# Stepwise mutation of a minibinder against PemK

The target was the growth inhibitor PemK from Actinomycetes.

Target sequence: MVIRGAVYRVDLGRPRSHEQGGKRLGLVLSPSDSPPSVVTVVPTSTSAGPSVHRPELEVAGRLTRMLVDQIRSIDVNYIVGDPVDHLTRDQMGEVELALAHYLGVQDASPRGST

Starting binder: QEISREEFWAYALFFFGMVRSKRDGDLKLSEEDLEFMKKAYLKAREYAKKNGIDFSYFDELYEELQ

Backbone model:
Amino acid sequence: MVIRGAVYRVDLGRPRSHEQGGKRLGLVLSPSDSPPSVVTVVPTSTSAGPSVHRPELEVAGRLTRMLVDQIRSIDVNYIVGDPVDHLTRDQMGEVELALAHYLGVQDASPRGST
Amino acid sequence: QEISREEFWAYALFFFGMVRSKRDGDLKLSEEDLEFMKKAYLKAREYAKKNGIDFSYFDELYEELQ
């Protein structure tokens, strides 16, 4: 069972097109009631270039970029071992903001709120 | 049944991630996976409608699954 908001080692295999592959850390974002065979992950990279879609966060004691533009679902068997870290609420907020921009999901809050 | 903002994100991202992986041929999807994929879209869509969120990109993705 994987935990939403936790960071795991993942084996993404061979890169596809412009996406990251190989052994990475990945942030799990799956709903708690999803099928146990599939997980939704945001891969990370310490070497990826900067992007508005790639917030830089401290994860497992290292600065890394959250590659929100490479979010995808993978077989749970690619998750390796126990979590190496958990994102804080603030870090999750940074990831969600980047995802909102990437996916074109606008905040529905009334305008003029503080 | 109403879902939270956090559940909205979980369902929306699961649906998007599944669409992406299906298009790339990265996953072999069971009937259960496909049923949950549709459930996730519908739950997120309902939240988006109730909260005035523009969900048109996801609607286009869902239509392509038909």

All structures and outcomes here are computed predictions, untested by experiment.

## Step 1: D54Y, F58R

Combining D54Y in a loop with F58R in helix 3 was computed to be strongly unfavorable, and the starting binder remained the baseline. Tyr54 gained a backbone hydrogen bond to target Gln106, but Arg58 lost the phenylalanine's contacts with target Leu103 and Val105. A charged side chain probably suited this hydrophobic patch poorly, though neither mutation was tested alone.

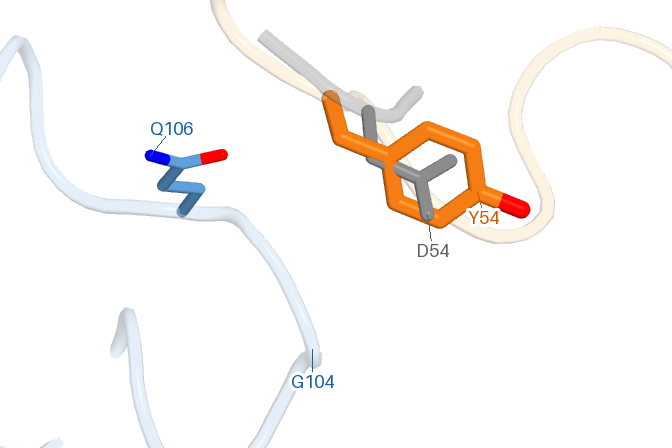
D54Y beside target Gly104 and Gln106, with the old side chain gray, the new one orange and target residues blue. Dashes in these pictures mark polar contacts in a single prediction; the text follows the consensus of the predictions, so the two can differ.

## Step 2: D33E, I53L

D33E in helix 2 and I53L in a loop were together computed to be favorable and entered the baseline. Both original residues had only grazed the target. The longer Glu33 reached target Pro35 and Val38 and hydrogen-bonded to Ser37, while Leu53 settled against target Val105. Either closer fit could have helped.

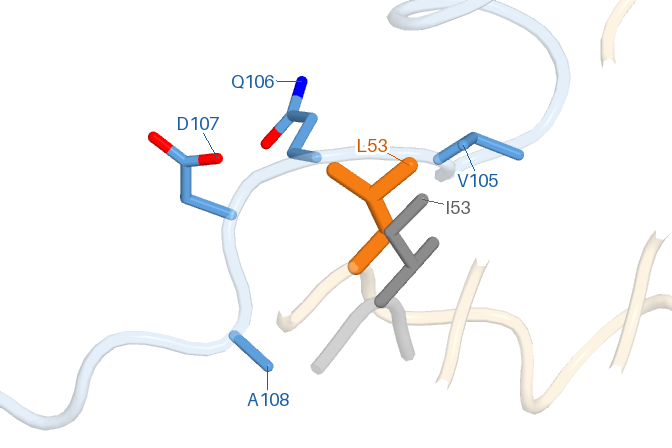
I53L near target Val105, Gln106, Asp107 and Ala108.

## Step 3: F16H, E32D, F58R

F16H, E32D and F58R, one in each helix, gave a strongly unfavorable prediction and were discarded. His16 lost target Ile71, and the shorter Asp32 hardly reached target Pro35. Arg58 hydrogen-bonded to the backbone of target Leu103 but lost Val105. Reduced hydrophobic coverage was a plausible cause.

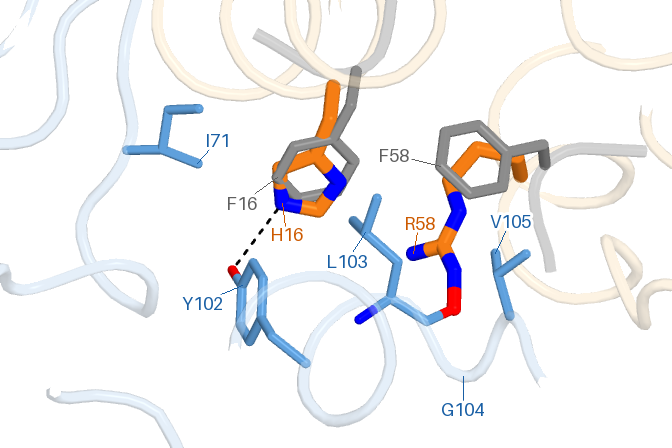
F16H and F58R with target Ile71, Tyr102, Leu103 and Val105.

## Step 4: L53V

The loop mutation L53V was computed to be about neutral, so Leu53 stayed. The shorter valine only skimmed target Val105, suggesting that close packing here mattered little.

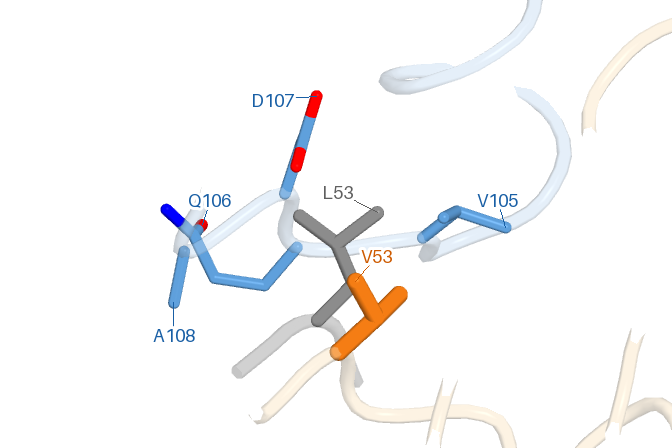
L53V alongside target residues Val105 to Ala108.

## Step 5: A10E, S21Y

In helix 1, A10E with S21Y was computed to be unfavorable and was dropped. Glu10 gained a salt bridge to target Arg4. Tyr21 still touched target Ser73 but lacked serine's hydrogen bond to its backbone, and binder Met18 and Leu27 lost their packing there. The bulky ring may have disturbed the fit along this target strand.

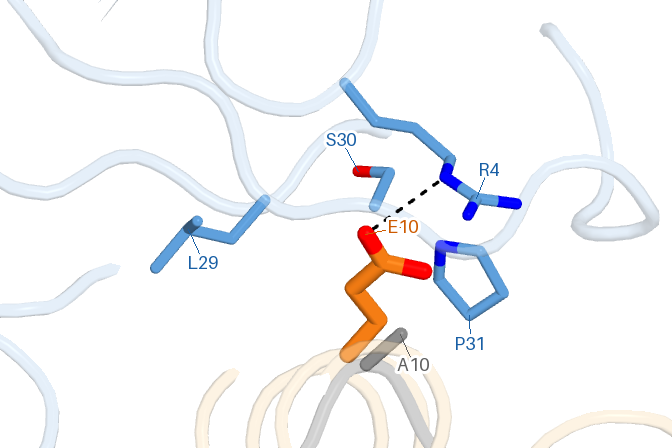
A10E among target Arg4, Leu29, Ser30 and Pro31.

## Step 6: R5N

R5N, early in helix 1, made little computed difference and was not kept. Asparagine gave up the salt bridge to target Glu96, which therefore appeared dispensable.

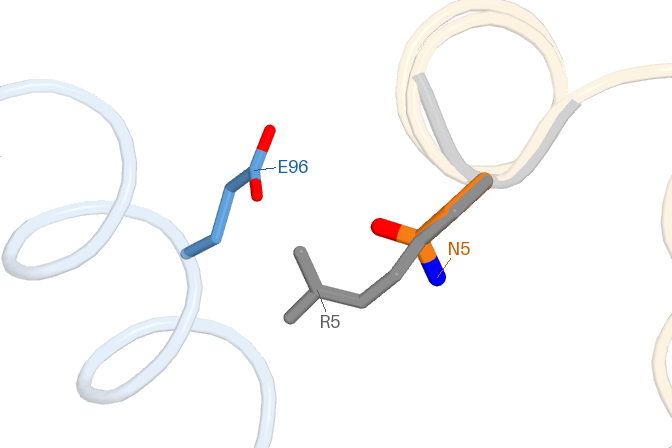
R5N beside target Glu96.

## Step 7: F8Y, F14I

The helix 1 pair F8Y and F14I came out as unfavorable, leaving the baseline unchanged. Tyr8 touched target Ala108 instead of Val105, while Ile14 kept target Pro31 and exchanged Ser34 for Thr40. Binder Gly17 also lost its backbone hydrogen bond to target Ser73. Either the added hydroxyl or the lost flat ring might have shifted the helix.

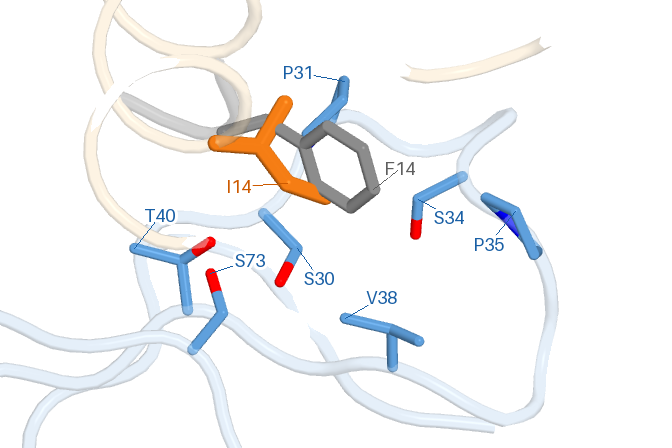
F14I with target Pro31, Ser34, Val38 and Thr40.

## Step 8: W9L, A10G, D54N

W9L and A10G in helix 1, with D54N in a loop, were computed to be unfavorable and set aside. Trp9 had covered target Glu96, Leu99, Ala100 and Val105, whereas Leu9 reached only Glu96. Gly10 loosened contact with target Arg4 and Pro31, and Asn54 preserved the backbone bond to target Gln106. Lost packing or glycine's flexibility could have contributed, but neither was isolated.

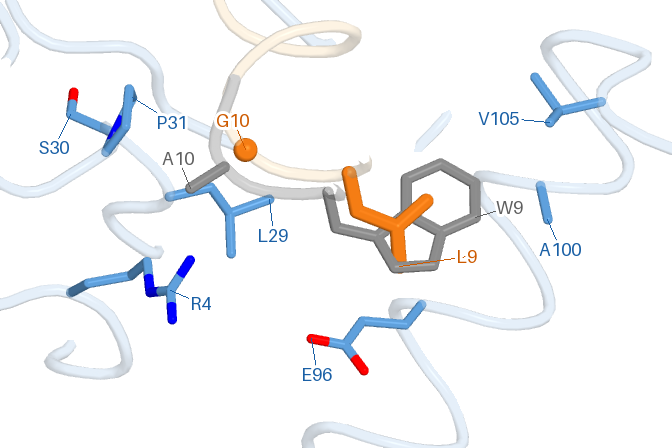
W9L and A10G with target Arg4, Pro31, Glu96, Ala100 and Val105.

## Step 9: G17K, R20M

The prediction for G17K with R20M, both in helix 1, was strongly unfavorable, and the baseline stood. Arg20 had hydrogen-bonded to the backbone of target Asp69 and Ile71; methionine, lacking side-chain donors, made no lasting contact. Lys17 bonded to target Ile71, but binder positions 17 and 18 lost their backbone bonds to target Ser73, possibly through crowding.

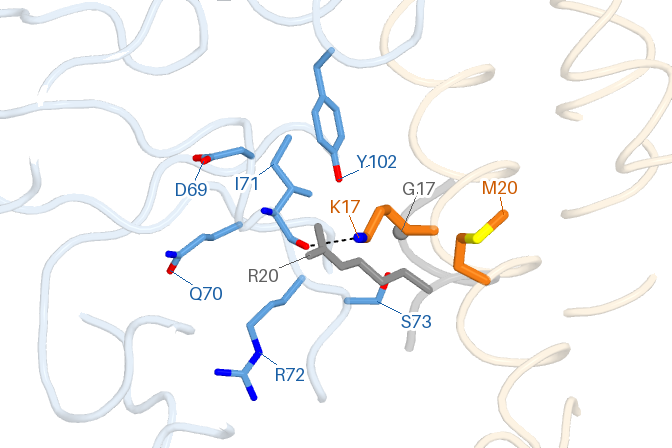
G17K and R20M along target residues Asp69 to Ser73.

## Step 10: W9T, R20Y

W9T and R20Y in helix 1 were computed to be highly unfavorable and were rejected. Of the tryptophan's target contacts, the small Thr9 retained only Glu96. Tyr20 hydrogen-bonded to target Glu19 instead of the Asp69 and Ile71 backbone, perhaps a poor substitute for arginine's grip.

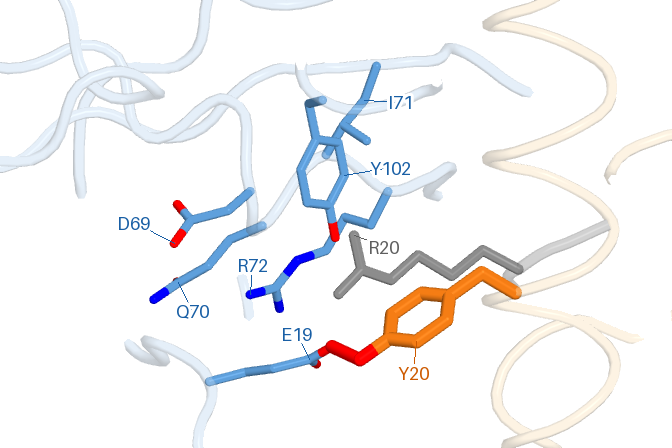
R20Y near target Glu19, Asp69, Ile71 and Tyr102.

## Step 11: F55N

Alone, the loop mutation F55N was computed to be unfavorable, so Phe55 stayed. The ring had only brushed target Val105, and asparagine made no stable contact. So small a change in contacts did not explain the result.

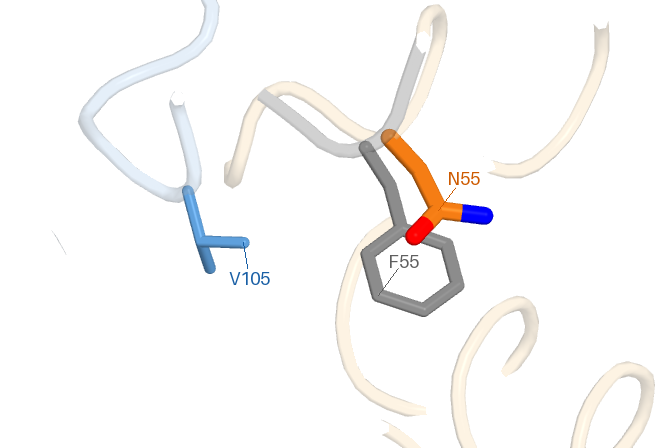
F55N near target Val105.

## Step 12: Y11V, R20K, E33V

Y11V and R20K in helix 1, plus E33V in helix 2, had a strongly unfavorable computed effect and were dropped. Val11 lost the tyrosine's hydrogen bond to target Asp33, and binder Val33 retained only target Pro35. Lys20 paired with target Glu19 in place of arginine's backbone bonds, hinting that positive charge alone was insufficient.

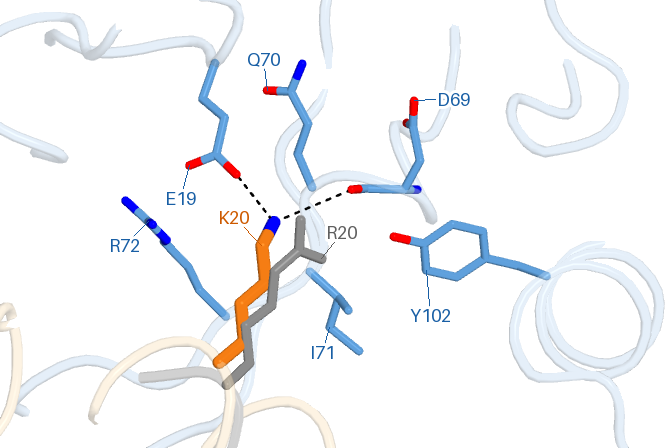
R20K with target Glu19, Asp69, Gln70 and Ile71.

## Step 13: L13Y, G17R

Introducing L13Y and G17R into helix 1 was computed to be very unfavorable, and neither was kept. The variant could not be placed reliably, leaving its contacts unknown. Leu13 had nestled against target Leu29, Ile71 and Leu99, and Gly17 against target Ser73, so the larger residues probably lacked room.

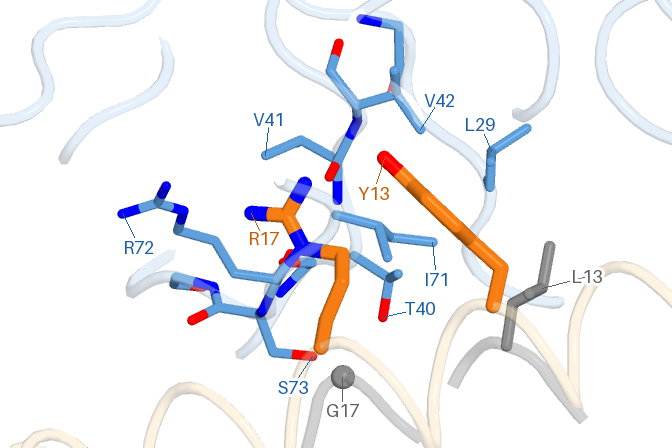
L13Y and G17R laid onto the baseline pose, with target Leu29, Thr40, Ile71 and Ser73.

## Step 14: L13I, E33L

L13I in helix 1 with E33L in helix 2 was computed to be favorable, giving a new baseline. Ile13 kept the leucine's contacts and added target Thr40. Leu33 lost the hydrogen bond to target Ser37 but still lay against Pro35 and Val38, and binder Phe14 also reached target Val38. Better nonpolar packing at either site may have been responsible.

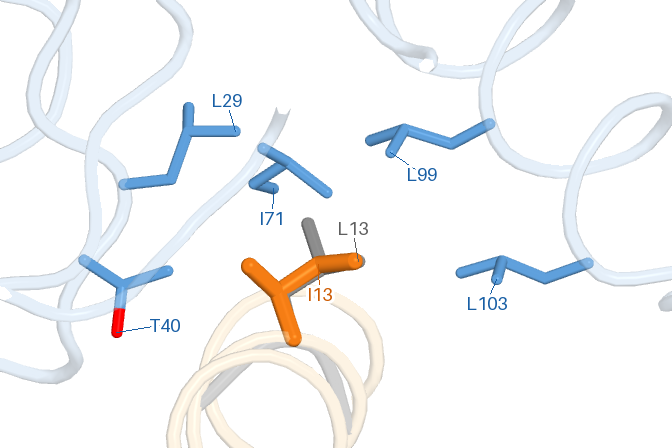
L13I among target Leu29, Thr40, Ile71 and Leu99.

## Step 15: W9L, G17A, D24R

Together, W9L, G17A and D24R in helix 1 gave a favorable prediction and were carried forward. Leu9 touched only target Ala100, and Ala17 traded the bond to target Ser73 for contact with Arg72. Whereas Asp24 had scarcely met the target, Arg24 formed a salt bridge with target Glu19, despite nearby Arg16 and Arg72. That bridge may have helped, and tryptophan was evidently not essential at position 9.

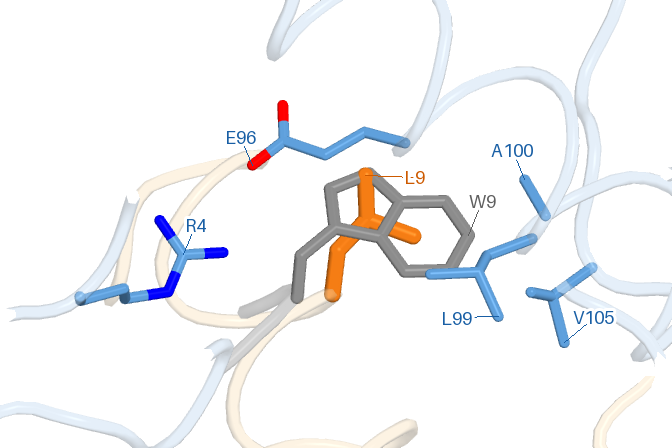
W9L beside target Glu96, Leu99, Ala100 and Val105.

## Step 16: L9R, D26I, F58L

L9R in helix 1, D26I in a loop and F58L in helix 3 were computed to be strongly unfavorable, and the baseline held. Arg9 left target Ala100 for a salt bridge with Glu96. Ile26 lost the salt bridge to target Arg16, and Leu58 lost target Leu103. These losses apparently outweighed the new charge pair.

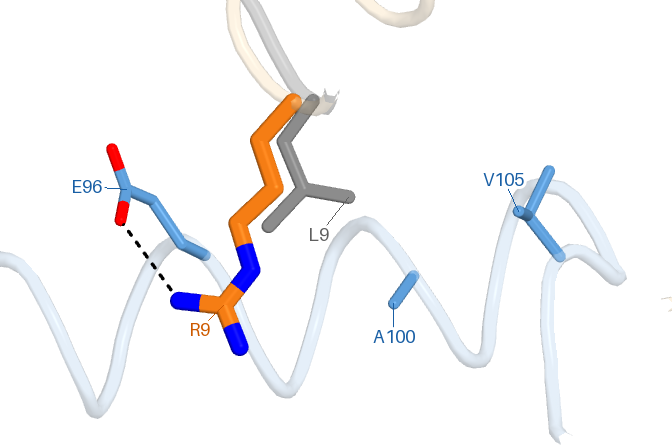
L9R with target Glu96, Ala100 and Val105.

## Step 17: I13A

I13A in helix 1 was computed to be favorable and was kept. In this comparison both isoleucine and alanine rested against target Leu99, so the contacts did not explain the gain. Alanine's smaller size or greater helix propensity might have helped.

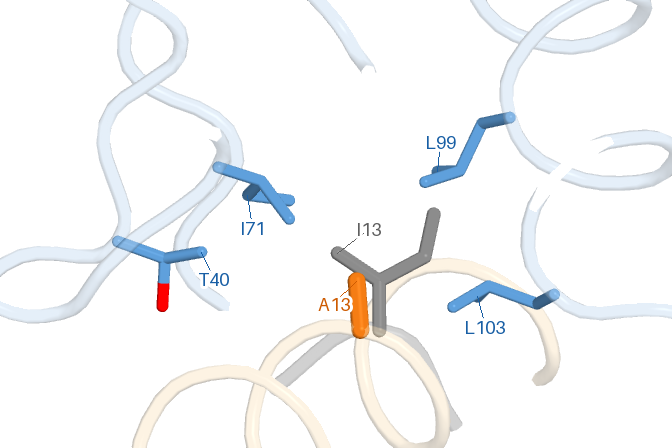
I13A with target Thr40, Ile71, Leu99 and Leu103.

## The resulting design

The best design carried W9L, L13A, G17A, D24R, D33L and I53L. It was computed to be far more favorable than the start, with a confidently predicted interface.

Final binder: QEISREEFLAYAAFFFAMVRSKRRGDLKLSEELLEFMKKAYLKAREYAKKNGLDFSYFDELYEELQ

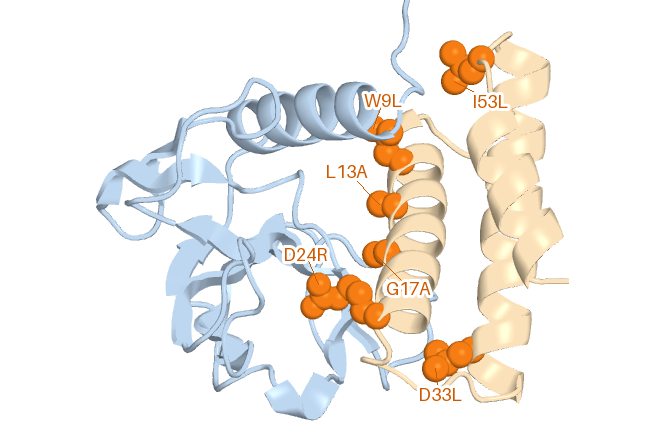
The final complex, with the target pale blue, the binder pale orange and the mutated side chains as orange spheres.

## What PemK wants from a binder

The predictions favored an interface carried by binder helix 1, with alanine at positions 13 and 17 and Arg20 bonding to the backbone of target Asp69 and Ile71. Every variant replacing Arg20 fared much worse, although each carried other mutations. Nearby, the favored design paired binder Ser21, Arg24 and Asp26 with target Ser73, Glu19 and Arg16, respectively.

Hydrophobic side chains were favored on both flanks. Binder Phe16 and Phe58 covered the patch around target Leu103, while binder Tyr11, Phe14, Leu33 and Phe36 covered the stretch from target Pro31 to Val38. Binder Phe55 was worth keeping, whereas positions 5 and 53 tolerated the substitutions tried.

Mostly through combined mutations, the predictions argued against bulky residues at binder positions 13, 17 and 21, polar replacements for the interface phenylalanines, and salt bridges gained at the expense of Arg20's backbone hydrogen bonds.